How does a protein grip a surface where greasy side chains lie among charged ones? Burying hydrocarbon pays, but every charge or backbone amide stripped of water needs a new partner. That is the problem posed by our target, a glutaredoxin family protein from a Pyrinomonadaceae bacterium, at a site made of a helix, strands and adjoining loops. Nobody has measured binding here; every structure and effect we discuss comes from a structure prediction model.

The target sequence, possibly one domain of the protein: MTRKPHVRFYTRLGCHLCDEAKREIRLAGSFEDYTFEETDVDTDAGLVKRFGMDVPVMTIDEVVVFKHRLTAQEFIRQLRNFSERCH

Our starting binder, a nanobody: EVQLQASGGGLVQAGGSLRLSCAASGRTFIILAMAWFRQAPGKEREFVTAINWLSGRTSYTDSVKGRFTISRDNAKNTVYLEMNSLKPEDTAVYYCATRTTGTVSIRTDESSYNYWGQGTQVTVSS

Numbering runs sequentially along each chain, rather than by an antibody scheme. Each step makes one swap in the current lead, which at first is this starting design.

We begin in CDR1 with I30M, and predicted affinity falls sharply. The binder's I30 nestles against target F9, K22, I25 and F36, while its backbone hydrogen bonds to E38. With methionine, the model finds no convincing way to dock the nanobody. Both side chains are hydrophobic, so the likely issue is shape: a long, flexible chain replaces a compact, branched one.

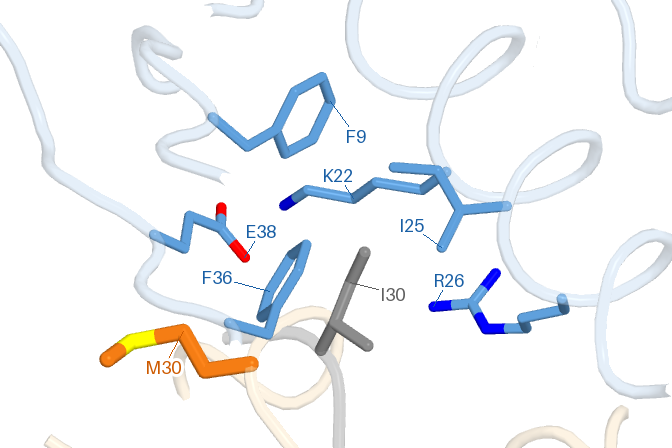
I30M laid onto the earlier pose near target F9, K22, I25 and F36, with the old side chain gray, the new one orange and target residues blue. Here and below, any dashes link polar atoms that lie close in one sampled model; the description keeps to bonds found in a majority of the models.

Nearby in CDR1, T28S leaves predicted affinity about where it is. Threonine only grazes target K22, whereas serine hydrogen bonds to it through both backbone and side chain. Meanwhile, binder L54 and V104 gain packing, but CDR2 loses its polar links to target E32. The changes may simply cancel, and we keep threonine.

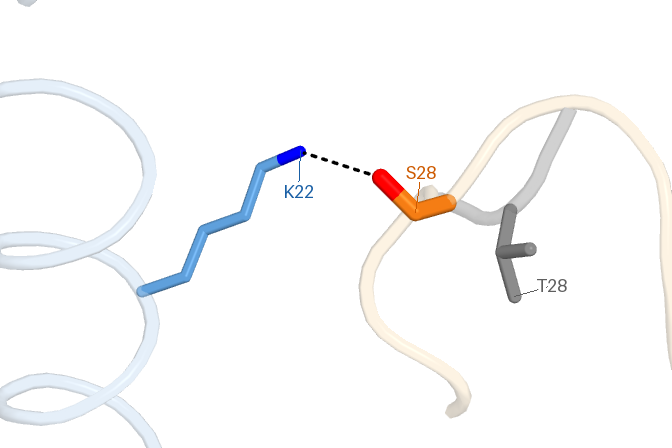
T28S beside target K22.

Next comes R27K, also in CDR1, which underperforms badly in silico. Arginine forms a salt bridge with target D40; with lysine, no reliable pose emerges. The charge is the same, so arginine's reach or its broad hydrogen-bonding tip may matter in this design.

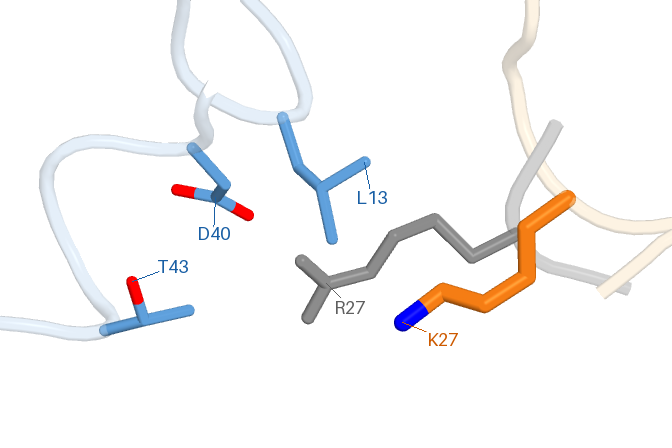
R27K with target L13, D40 and T43.

In CDR3, S105L is predicted to weaken binding. Serine lies at the fringe, brushing target K4 and E32. Leucine rests against target D33, and other contacts appear nearby, but binder F29 leaves E38, and binder N52 and S55 lose their hydrogen bonds to E32. A larger side chain on this charged rim seems a poor trade.

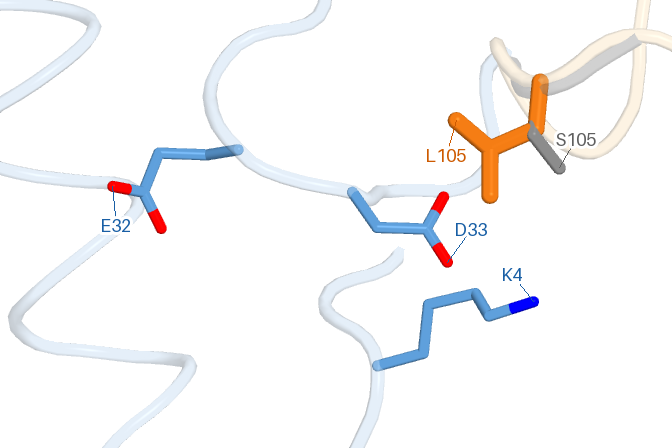
S105L with target K4, E32 and D33.

We move to CDR2 for S55T, and predicted affinity drops steeply. The binder's serine hydrogen bonds to target E32. Threonine retains the hydroxyl, yet the model cannot place this variant with confidence. Perhaps the added methyl crowds the loop or turns the hydroxyl away.

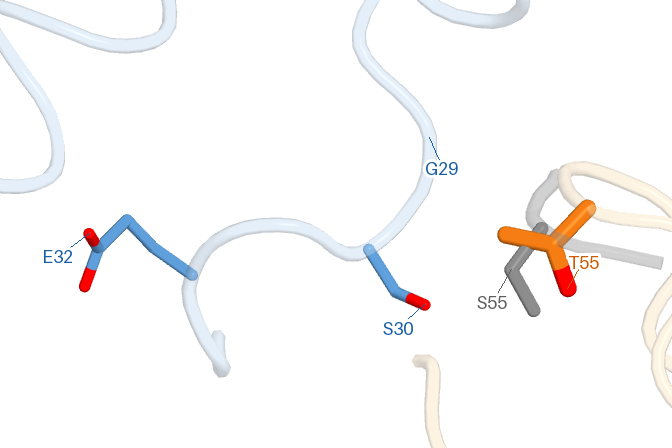
S55T with target G29, S30 and E32.

Back in CDR1, I30L is predicted to weaken binding severely. Isoleucine's fit against target F9, K22, I25 and F36 gives way to an uncertain pose. Leucine has the same atoms, branched one carbon farther out, which suggests that this patch is sensitive to shape as well as size.

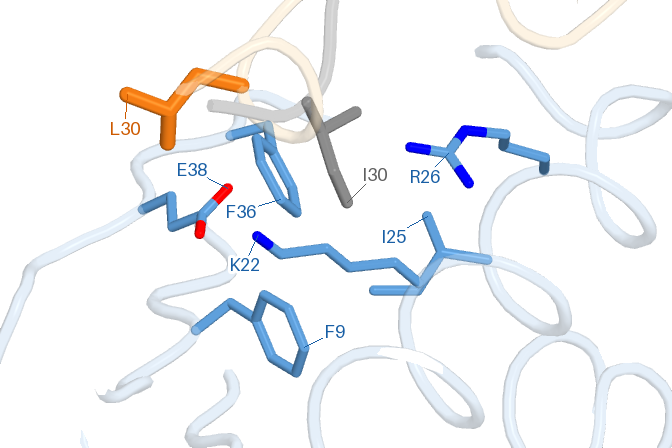
I30L laid onto the earlier pose near target F9, K22, I25 and F36.

Now take T103E in CDR3: it outperforms the current lead in silico. Threonine only skims target K4, Y34 and T35, while glutamate forms a salt bridge with K4. A longer, negative side chain plausibly turns a near miss into a useful charge pair. We carry E103 forward in the new lead.

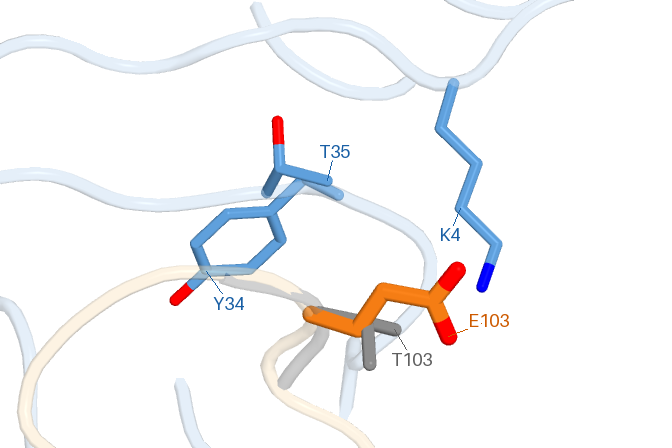
T103E with target K4, Y34 and T35.

On this background we repeat T28S, and predicted affinity is essentially unchanged. In the current lead, binder T28 now hydrogen bonds to target K22 through both backbone and side chain. Serine keeps just the backbone bond, so the side-chain bond appears to be worth little. Threonine stays.

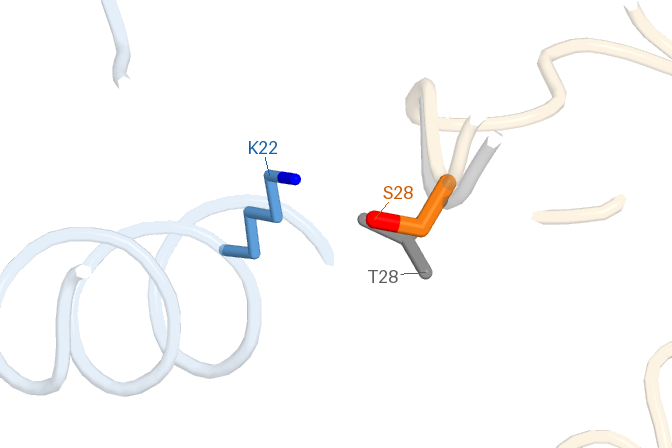
T28S in the E103 background, beside target K22.

With G102S in CDR3, predicted affinity plunges. The binder's glycine makes a backbone-to-backbone hydrogen bond with target F36, on a strand, and the serine variant has no dependable pose. Glycine allows close approach and unusual backbone angles, and a side chain could spoil either.

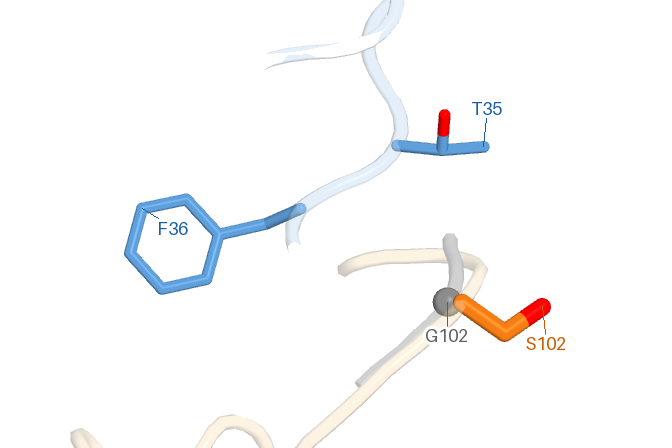
G102S with target T35 and F36.

In CDR2, L54Y underperforms by a wide margin in silico. Leucine leans on R26 of the target helix, whose side chain offers a hydrocarbon stem beneath its charge. With tyrosine, the model settles on no trustworthy complex, possibly because the rigid ring needs more room.

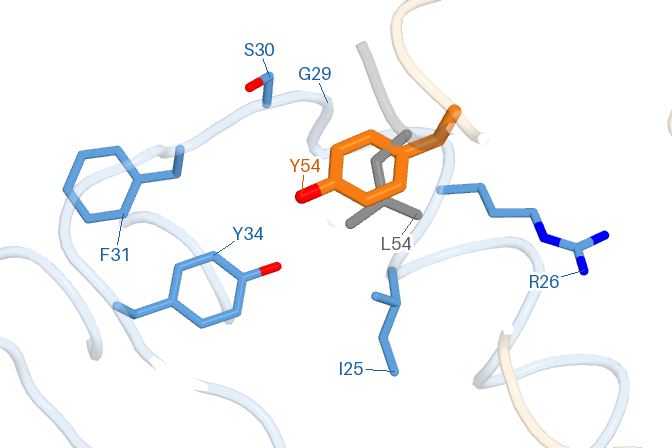
L54Y with target I25, R26, G29 and Y34.

Returning to CDR1, I30S is predicted to weaken binding greatly. Serine gives up isoleucine's hydrophobic packing and backbone hydrogen bond, leaving only a glancing contact with target E38. Binder T28 also loses its backbone bond to K22, and binder L54 leaves R26. Taken with methionine and leucine, this suggests that isoleucine's particular fit steadies the surrounding interface.

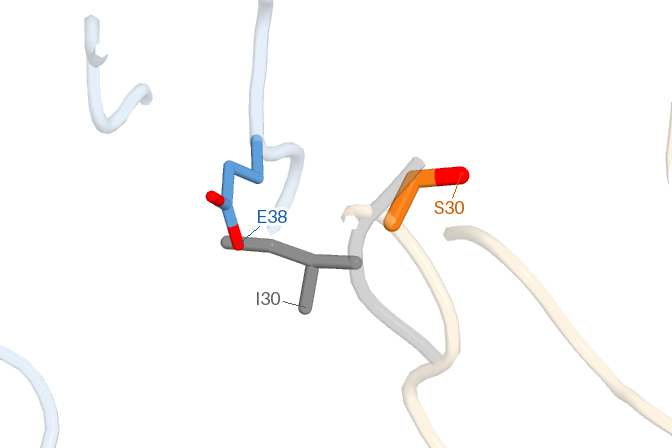
I30S near target E38, with the old binder laid onto the new pose.

The CDR3 swap S105Y lowers predicted affinity. Tyrosine, like serine, makes only faint contact with target K4 and E32, so the contacts do not explain the loss. Still, both bulky replacements here fare worse than serine.

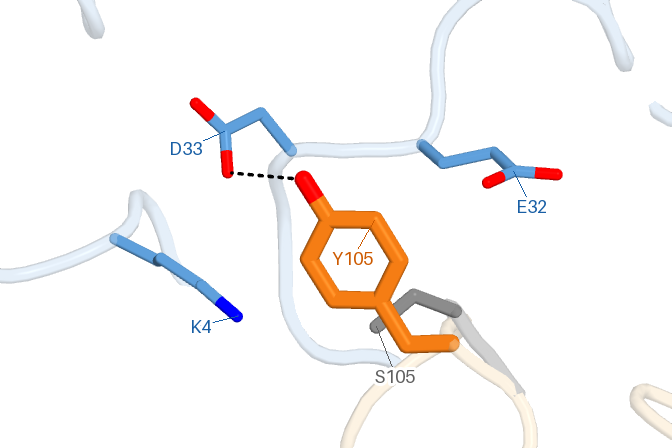
S105Y with target K4, E32 and D33.

What about N52D in CDR2? It underperforms in silico. Asparagine hydrogen bonds to target E32, whereas aspartate bonds to target S30 instead. Binder S55, R57 and V104 all lose their hold on E32, although L54 gains contact with target G29. Repulsion is the natural reading, since we have replaced a hydrogen-bond donor with a negative charge beside a glutamate.

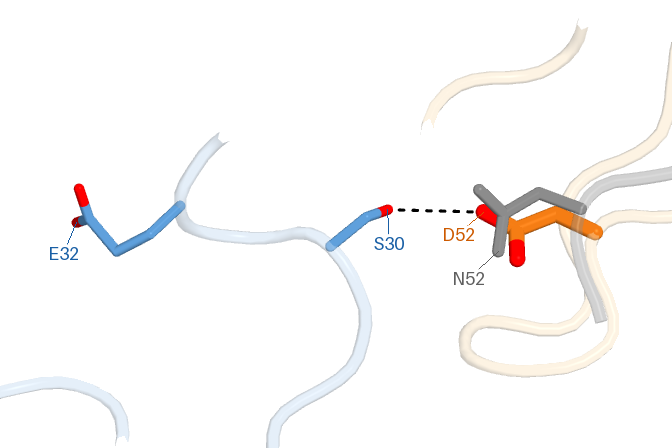
N52D with target S30 and E32.

For T100Y, in CDR3, predicted affinity rises. Neither threonine nor tyrosine does more than brush target F36, and the differences lie elsewhere. Binder F29 gains packing on T39, binder T101 trades its hydrogen bond to the F36 backbone for packing on E37, and the salt bridge from binder R27 to D40 disappears. The ring may act indirectly by reshaping the loops, though the contacts cannot establish that. Y100 joins E103 in the current lead.

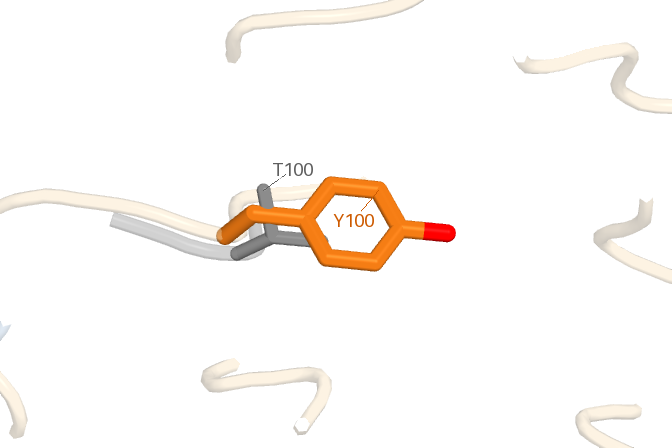
T100Y, with no target residue close enough to be drawn.

Next door, T101S performs about the same in silico. Threonine packs against target E37, while serine only lightly meets F36 and E37. That packing apparently contributes little, and we retain threonine.

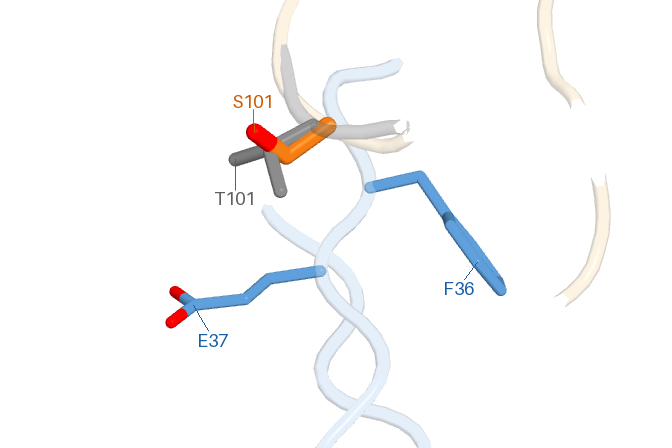
T101S with target F36 and E37.

In CDR2, L54W brings a large fall in predicted affinity. Leucine now sits against target I25 and R26, and tryptophan extends this to G29 and F36. Binder T101 regains its bond to the F36 backbone but leaves E37, while binder T28 loses its backbone bond to K22 and F29 leaves T39. As with tyrosine, the ring is probably too bulky, here gaining local contact at the expense of CDR1.

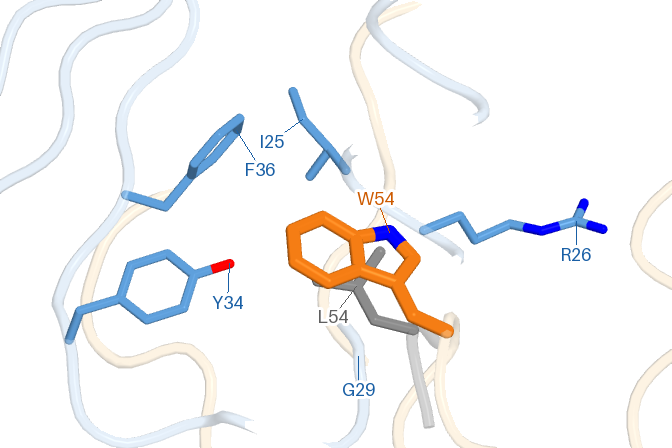
L54W with target I25, R26, G29 and F36.

Then G102L, in CDR3, is predicted to weaken binding drastically. Glycine's backbone bond to target F36 is gone, and the nanobody docks differently, with leucine against target K22 and E38 and its backbone bonded to K22. Together with serine, this suggests that the original pose leaves no allowance for a side chain here.

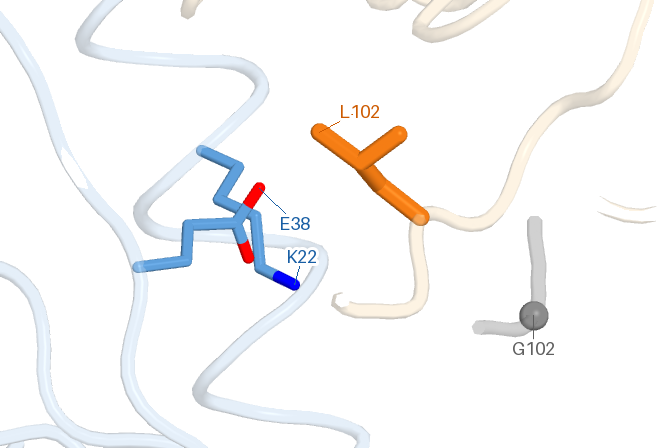
G102L near target K22 and E38, with the old binder laid onto the new pose.

The best design overall therefore carries T103E and T100Y. It far outperforms the starting nanobody in silico, and its interface is modelled with confidence.

Its sequence is: EVQLQASGGGLVQAGGSLRLSCAASGRTFIILAMAWFRQAPGKEREFVTAINWLSGRTSYTDSVKGRFTISRDNAKNTVYLEMNSLKPEDTAVYYCATRYTGEVSIRTDESSYNYWGQGTQVTVSS

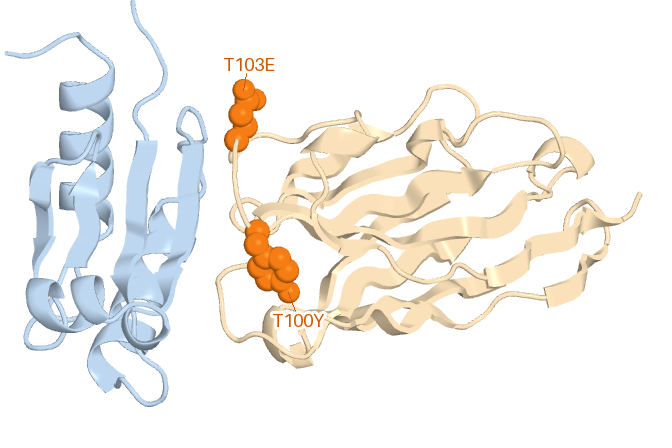
The final complex, with the target pale blue, the binder pale orange and the side chains that differ from the start as orange spheres.

So what does this target want? At the center, the predictions favor closely fitted hydrophobic side chains: isoleucine at binder position 30 against target K22, I25 and F36, and leucine at 54 against I25 and R26. Binder F29, L32 and V104 extend the packing, though none is varied here. Along the target backbone, the model favors glycine at binder position 102, bonded to F36, with V104 making a similar bond to Y34.

Around the rim, it favors complementary polar groups: binder N52, S55 and R57 around target E32, and glutamate at binder position 103 facing K4. Tyrosine is preferred at binder position 100, for reasons that remain unclear. Arginine beats lysine at 27 in the starting design, although its salt bridge is absent from the best one. Positions 28 and 101 accept serine or threonine.

On the binder, the predictions argue against reshaping or shrinking I30, giving position 102 a side chain, placing aromatic rings at 54, adding a methyl at 55, putting bulk at 105, or setting a negative charge at 52, beside the target's E32.